Tuning a nanobody against a DUF2258 protein

The target is a DUF2258 domain-containing protein from Nitrososphaerota, and the sequence used here may be just one domain of it. The binder is a nanobody of 117 residues.

Target sequence: MPKLQTGTVIVGYYATKIRRALFAQNRELLKTGQLEASEVARAAGELNQKLYTALVEKLVLSKGDIVRVEIEYTVENSKIIWNFDSLKVGVYRRVDPDTVEAALKAIRQEKLQVEANG

Starting nanobody: QVQLQESGGGLVQPGGSLRLSCAASGSTFSIEIAGWYRQAPGKQREPVAISEDEDDISYAEPVKGRFTISRDNAQNKVYLQMNSLKPEDTAVYYCWLLPFGSNRISWGQGTQVTVSS

The predicted pose of the binder on its target:
Amino acid sequence: MPKLQTGTVIVGYYATKIRRALFAQNRELLKTGQLEASEVARAAGELNQKLYTALVEKLVLSKGDIVRVEIEYTVENSKIIWNFDSLKVGVYRRVDPDTVEAALKAIRQEKLQVEANG
Amino acid sequence: QVQLQESGGGLVQPGGSLRLSCAASGSTFSIEIAGWYRQAPGKQREPVAISEDEDDISYAEPVKGRFTISRDNAQNKVYLQMNSLKPEDTAVYYCWLLPFGSNRISWGQGTQVTVSS
């Protein structure tokens, strides 16, 4: 069963990665005319719109956040059919830089001095 | 609104060469995926070449080794170099592209290529 996998990709690029991967995976069908370029674009658009709802609208990810997408599909009668029950999405948010700096300051405070009245 | 204009078609003898160009105009955009289709009279259109990225290129078997797709992303142009042309290559050639951020392919109007003595 065909599976689309993006690997690690920033949220700002996931839609492009999905379009390119879907075209690449279907090269043999595309070059023989068994699958039309417009159908591949249509199918990628269908998946990308549903992912936009999840990643941008519901999860409120920023464009620099990281995602990984996997989904199975079939090609039947020159149509791409997604198996949305198989959709898996990994999400990786960067920790805010100010939060990271605050944690580093805590390390520096431990190194500098132990509380004398303690 | 992306608009495509092909050029470089014409009449050529068997064994000759032509270079098709496809210029995109309208809104500012970048090319994500591009390709060429052709349609001979009375036949269904068929794929010729697809460029999923600058380095990821596929050719239909009848043209492999004779045709080369390329692109100039800075000028938003797509090319098809056609060498060793055969009468069987006679067709209207259409460029198409998928602009970055778009889910809809834009099609050109087509340019006629005729390979005949």
């Amino acid at each position: 069963m065909p599976k689309l996998q993006t690997g690690t990709v920033i949220v700002g690029y996931y839609a492009t990665k999905i379009r390119r991967a879907l075209f690449a995976q279907n090269r043999e069908l595309l070059k023989t005319g068994q699958l039309e370029a417009s159908e591949v674009a249509r199918a990628a658009g269908e998946l990308n719109q549903k992912l936009y709802t999840a990643l941008v609208e519901k999860l409120v990810l920023s464009k620099g956040d990281i995602v990984r997408v996997e989904i199975e599909y079939t090609v039947e009668n020159s149509k791409i059919i997604w198996n949305f029950d198989s959709l898996k999405v990994g999400v990786y948010r960067r920790v805010d830089p100010d939060t990271v700096e605050a944690a580093l300051k805590a390390i520096r405070q431990e190194k500098l001095q132990v509380e004398a009245n303690g | 609104q992306v608009q495509l204009q092909e050029s470089g078609g014409g009449l050529v003898q068997p064994g000759g060469s032509l270079r098709l160009s496809c210029a995109a105009s309208g809104s500012t955009f970048s090319i994500e995926i591009a390709g060429w289709y052709r349609q001979a009279p009375g036949k269904q259109r068929e794929p010729v070449a697809i460029s999923e990225d600058e380095d990821d290129i596929s050719y239909a078997e009848p043209v492999k080794g004779r045709f080369t797709i390329s692109r100039d992303n800075a000028q938003n142009k797509v090319y098809l170099q056609m060498n060793s042309l055969k009468p069987e290559d006679t067709a209207v050639y259409y460029c198409w592209l998928l602009p970055f951020g778009s889910n809809r392919i834009s099609w050109g109007q087509g340019t006629q290529v005729t390979v005949s003595s």

The site is mostly helical. One stretch of the target presents the basic residues R19, R20, R27 and K31 around the hydrophobic F23 and L30. A loop carrying E36 leads into a second stretch with the small residues A37, A41 and G45. All three of the nanobody's binding loops, CDR1 to CDR3, meet this surface, as does part of its framework. Numbering runs sequentially along each chain and follows no antibody scheme.

Every structure here, and every verdict on binding, is computed rather than measured. Each step alters the working design, meaning the best one so far, and is compared with it.

We begin with G101A, which is expected to weaken the complex greatly. The binder's G101, in CDR3, only grazes the target's R19, yet with alanine there is no reliable binding pose. Glycine allows backbone angles that other residues find costly, so the loop may need it to hold its shape.

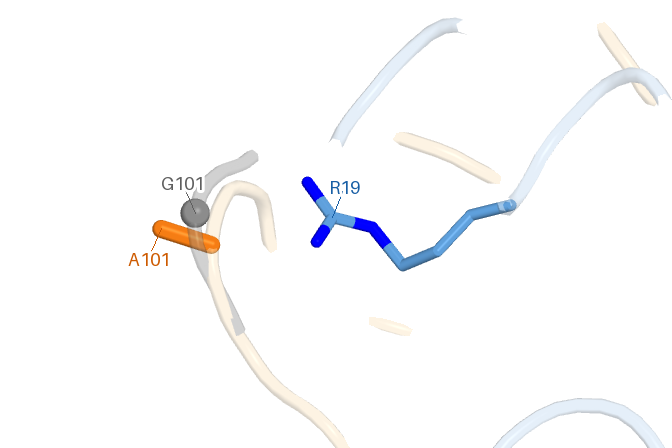
G101A near the target's R19, with the old side chain in gray, the new one in orange and target residues in blue. These views use one predicted model apiece and draw its polar contacts as dashes; a bond that most other predictions lack is treated as absent in the text.

D53H, in CDR2, is expected to leave affinity about where it is. The aspartate forms a salt bridge with the target's R20, whereas histidine simply rests against that arginine. The new packing may make up for the lost charge pair. With nothing gained, D53 stays.

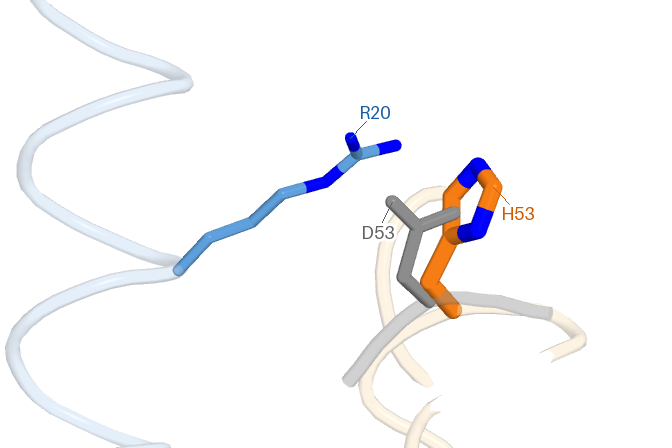
D53H beside the target's R20.

If I31F is introduced in CDR1, the predicted verdict is poorer binding. Isoleucine brushes the target's R20, and phenylalanine finds no lasting partner. The binder's E32 and I33 also stop packing against R20, which suggests that the ring unsettles its own loop.

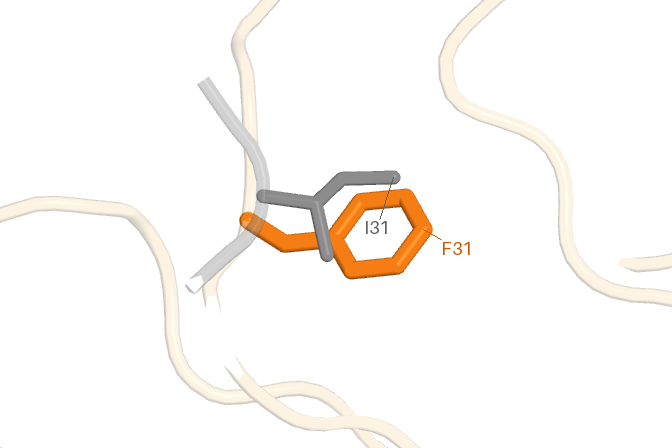
I31F, with no target residue close enough to be drawn.

The E32L variant is predicted to bind on par with the working design. This CDR1 glutamate hydrogen-bonds to the target's T16 and R20 and forms a salt bridge with R19. Leucine gives up those bonds but still lies against both arginines. Arginine has a hydrocarbon stem beneath its charged tip, and covering that stem may be worth as much here as pairing with the charge. E32 remains.

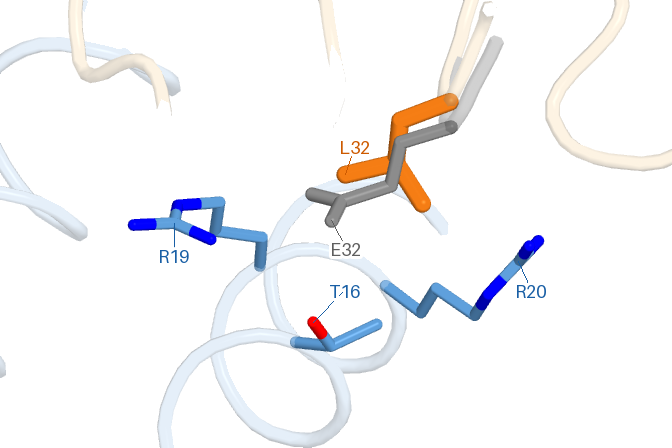
E32L with the target's T16, R19 and R20.

When you put W96Y into the binder, predicted affinity falls steeply. The tryptophan, at the base of CDR3, packs against the target's F23 and A37, and the tyrosine variant has no convincing pose. A smaller, more polar ring probably cannot fill this hydrophobic spot.

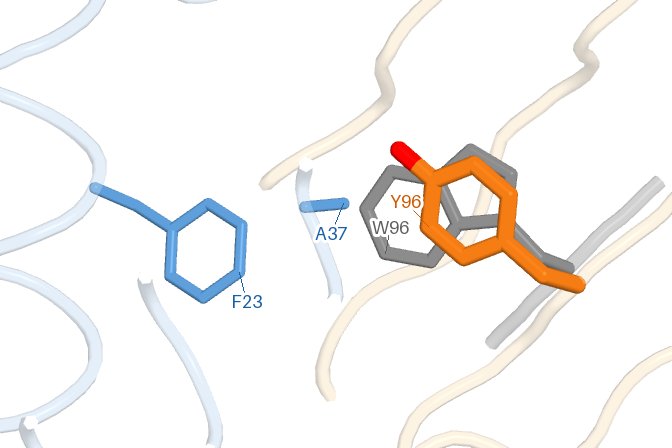
W96Y with the target's F23 and A37.

The target is predicted to associate far less readily with the E32S variant. The glutamate's contacts with T16, R19 and R20 give way to no dependable pose at all. Since leucine is tolerated, lost charge alone is an unlikely cause. Position 32 seems to need enough side chain to reach the arginines.

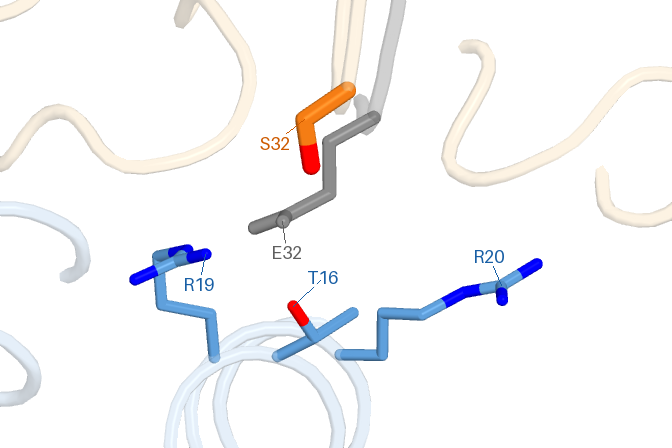
E32S with the target's T16, R19 and R20.

Together, E52D and D56S in CDR2 and G101P in CDR3 are expected to weaken the complex severely. The binder's E52 and D56 both form salt bridges with the target's R27, and E52 also lies against F23 and A24. The variant has no reliable pose. It shortens one acid, removes another and stiffens a position where alanine already fared badly, so the blame cannot be assigned.

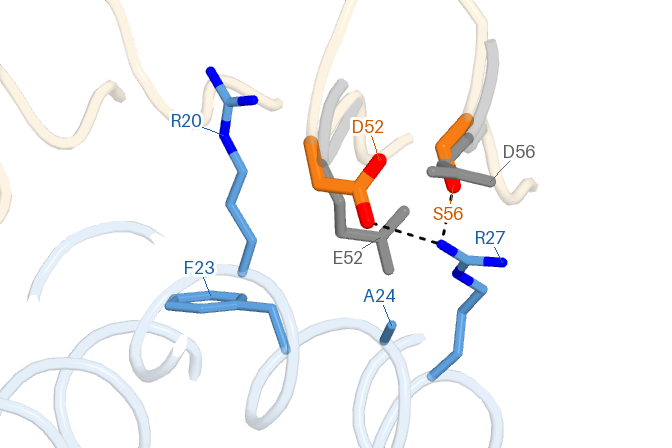
E52D and D56S with the target's R20, F23, A24 and R27.

I57L, in CDR2, is expected to raise affinity. Neither residue makes a steady contact with the target. Next door, the binder's S58 gains packing against the target's K31, while E32 loses its hold on T16 and its packing against R19. A small shift in how the nanobody sits is plausible, but the contacts offer no clear explanation. I57L joins the working design.

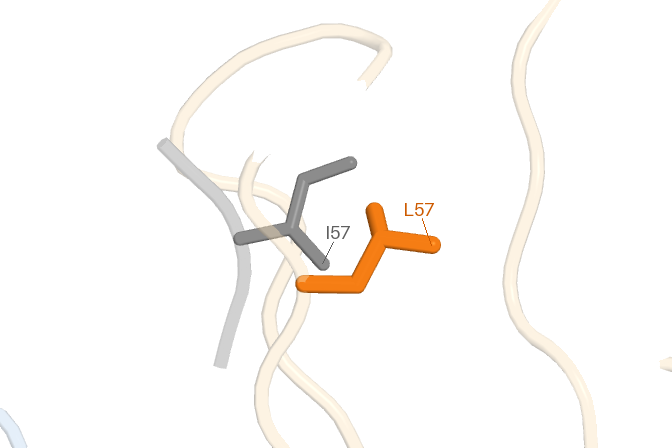
I57L, with no target residue near enough to appear.

If E32K, I33L and S102R are introduced together, the predicted verdict is a large impairment. Beforehand, the binder's E32 pairs with the target's R19, I33 packs against F23, and S102 makes a backbone hydrogen bond to R19. Afterward, no trustworthy pose emerges. Two new positive charges near R19 could well be repelled, though the changes cannot be judged separately.

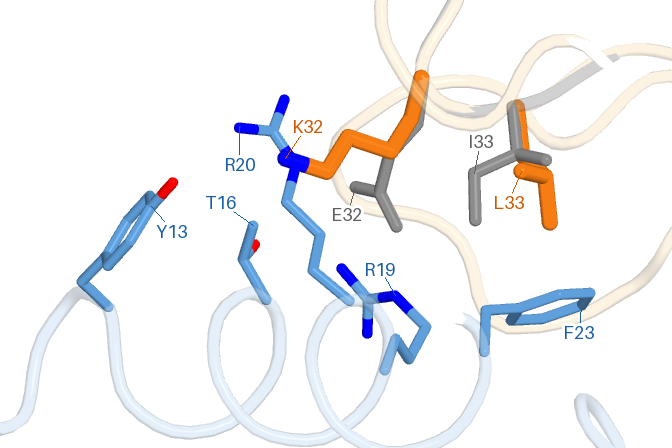
E32K and I33L, laid onto the earlier design's pose, with the target's T16, R19, R20 and F23.

The N103R variant is predicted to bind more weakly than the working design. This CDR3 asparagine hydrogen-bonds to the target's R19 and sits against G45. Arginine keeps G45 and reaches Q49, but loses the hydrogen bond. A positive side chain is probably a poor neighbor for R19.

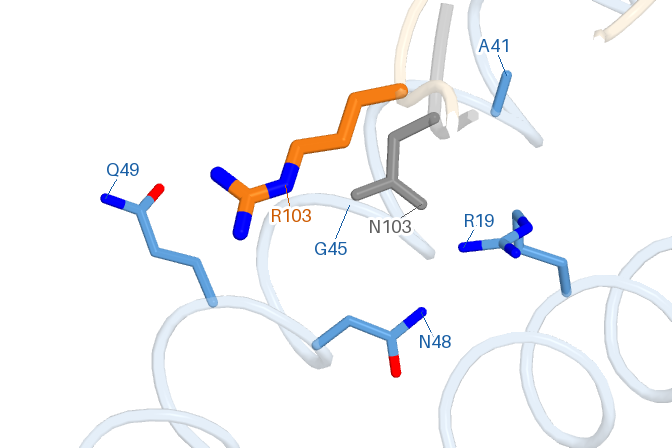
N103R with the target's R19, G45 and Q49.

When you put F100H into CDR3, predicted affinity rises. Phenylalanine packs against the target's T16, while histidine meets it only lightly in this comparison, so added contact is not the reason. A smaller, more polar ring may simply sit more comfortably beside threonine. F100H is carried forward.

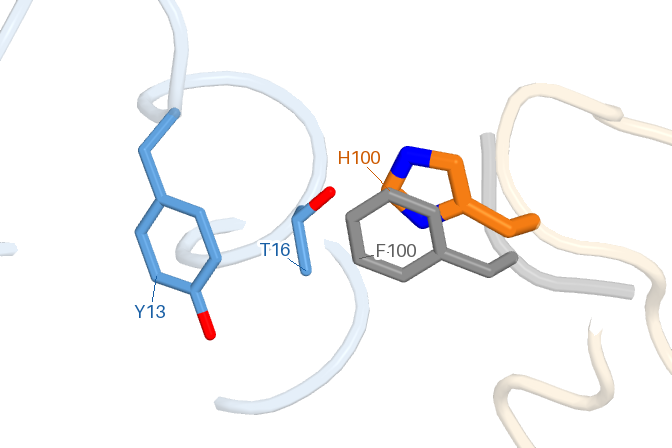
F100H with the target's Y13 and T16.

The target is predicted to associate less readily with the S58F variant. At this CDR2 position, serine and phenylalanine both pack against the target's R27 and K31. The ring finds no new partner, and may crowd a space that suits something small.

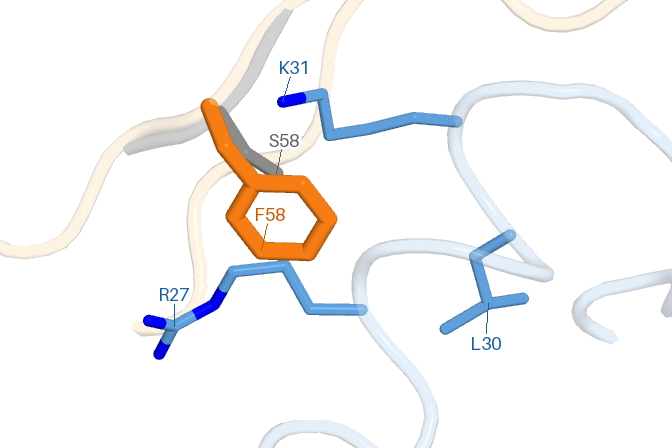
S58F with the target's R27, L30 and K31.

S58E is expected to weaken the complex sharply. Glutamate keeps serine's contact with the target's R27 and forms a salt bridge with K31, but it also comes close to the target's E28. Repulsion there may outweigh the new bridge, and the phenylalanine result suggests that size counts against it too.

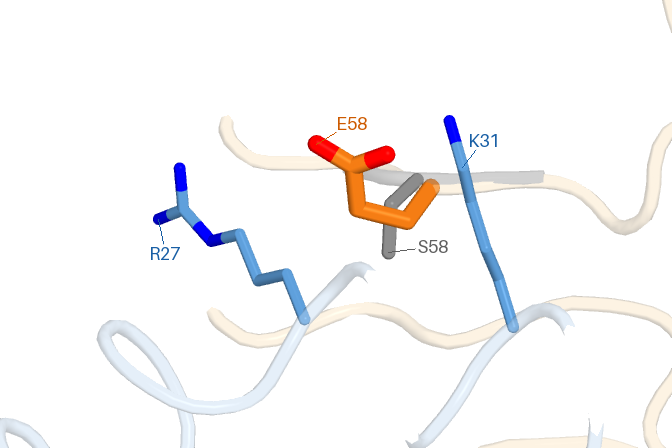
S58E with the target's R27 and K31.

I33P, in CDR1, is expected to lower affinity a great deal. Proline packs against the target's F23 just as isoleucine does, and the binder even gains some packing elsewhere, so the contacts do not account for the drop. Proline restricts the backbone and lacks an amide hydrogen, which could strain the nanobody itself.

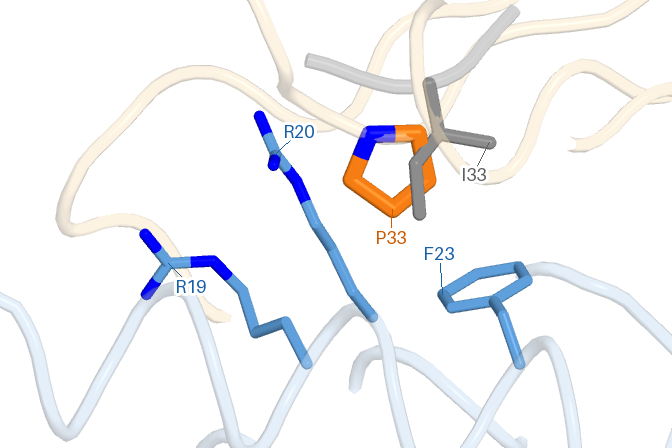
I33P with the target's R19, R20 and F23.

If D56T in CDR2 is introduced with N103D and R104E in CDR3, the predicted verdict is a large improvement. Threonine gives up the aspartate's salt bridge with the target's R27. At position 103, where asparagine was resting on G45, aspartate keeps that contact and adds a salt bridge to R19 and a hydrogen bond to N48. Position 104 has no steady partner either way. The binder's W96 also regains packing on the target's F23. A more negative CDR3 plausibly suits this basic surface, but no single change can take the credit. All three enter the working design.

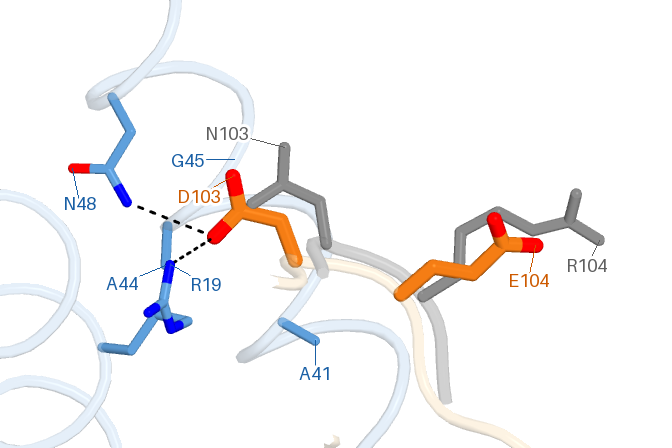
N103D and R104E with the target's R19, G45 and N48.

The variant combining D53N and Y59K in CDR2 with D103G in CDR3 is expected to bind far more weakly. Asparagine loses the salt bridge to the target's R20, and lysine loses tyrosine's slight touch on K31. Glycine drops the contacts with R19, G45 and N48 and merely skims A41. Removing two acids and adding a base probably fits the site poorly, although the individual costs are unknown.

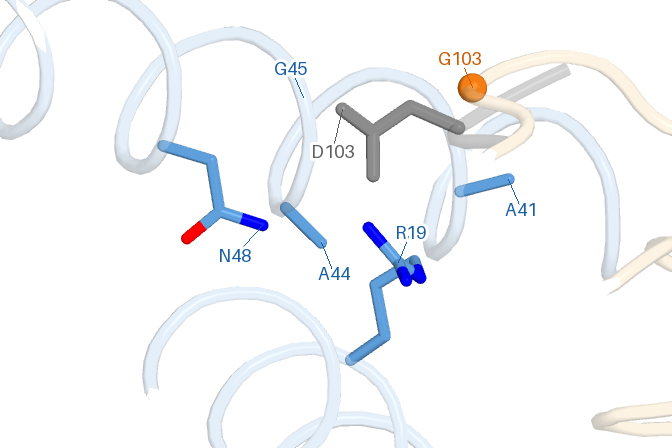
D103G with the target's R19, A41, G45 and N48.

When you put I33K, L98A and D103S into the binder, predicted affinity plunges. I33 normally packs against the target's F23, L98 lies along R19, and D103 bonds to R19 and N48. The variant has no credible pose. Placing a charge against F23 and trimming two partners of R19 could each contribute.

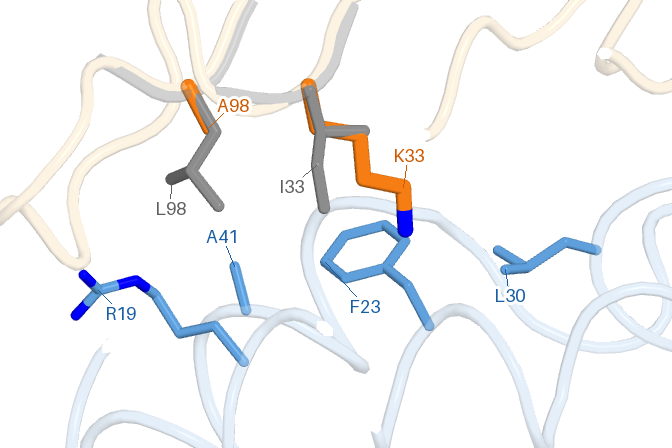
I33K and L98A, laid onto the earlier design's pose, with the target's R19, F23, L30 and A41.

The target is predicted to associate about as readily with the D103N variant as with the working design. Asparagine trades the salt bridge to the target's R19 for a hydrogen bond and stays against G45, while the bond to N48 goes. Because this undoes one of the three changes adopted together, it suggests that their gain owes more to D56T, R104E or both than to the charge at 103. D103 is retained.

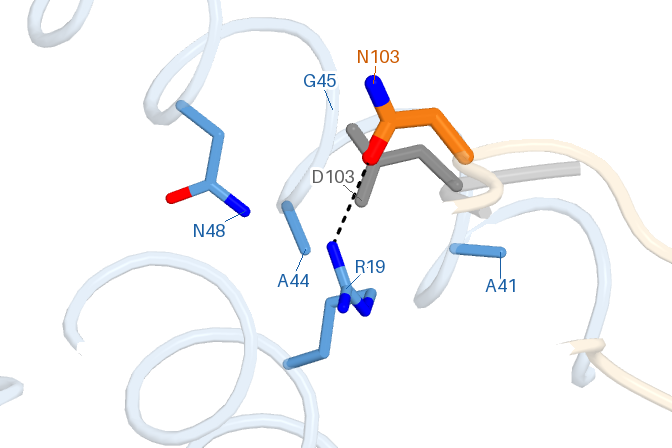
D103N with the target's R19, G45 and N48.

I105M, in CDR3, is expected to leave the complex about as strong as before. Isoleucine covers the target's A37 and A41, and methionine covers both and reaches S38. This patch of small residues appears to accept either hydrophobic shape, and I105 stays.

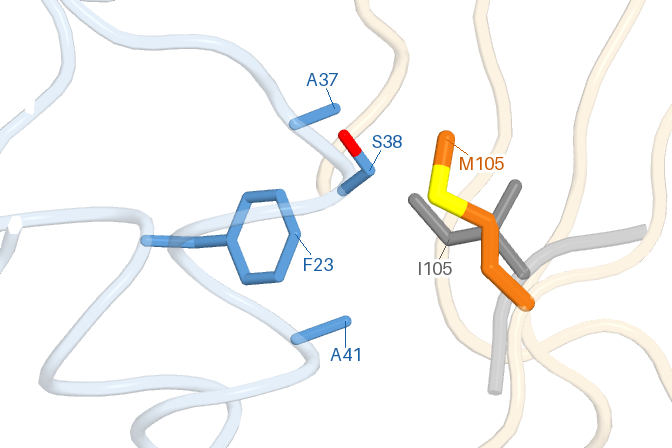
I105M with the target's F23, A37, S38 and A41.

The best design overall carries D56T, I57L, F100H, N103D and R104E. It is predicted to bind far better than the starting nanobody, and its interface is modelled with confidence.

Final nanobody: QVQLQESGGGLVQPGGSLRLSCAASGSTFSIEIAGWYRQAPGKQREPVAISEDEDTLSYAEPVKGRFTISRDNAQNKVYLQMNSLKPEDTAVYYCWLLPHGSDEISWGQGTQVTVSS

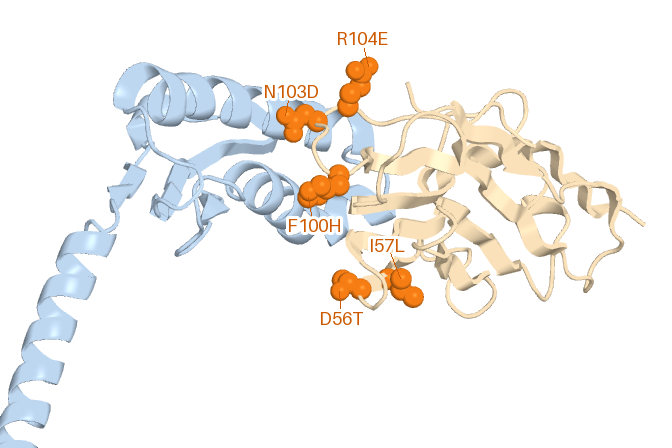
The whole final complex, with the target in pale blue, the binder in pale orange and the side chains that differ from the start as orange spheres.

So what does this target want? The predictions favor a hydrophobic center, with the binder's W96 and I33 on the target's F23, L98 along R19, and isoleucine or methionine at 105 over A37 and A41. The framework's Y37, R45 and P47 stay against the target's stretch from K31 to A37, although they were never varied.

Around that center, the favored design sets acids against the target's arginines: E32 and D103 at R19, D53 at R20 and E52 at R27. Fit often seems to matter as much as charge, since leucine serves at 32, histidine at 53 and asparagine at 103. The predictions also prefer leucine at 57, a small serine at 58, histidine at 100, glycine at 101, and the combination of T56 and E104.

They argue against shrinking positions 32 or 96, putting proline at 33, enlarging 58 and bringing positive charge near the target's R19. Even on this basic surface, an added acid needs care, because one that reaches the target's K31 can also run into its E28.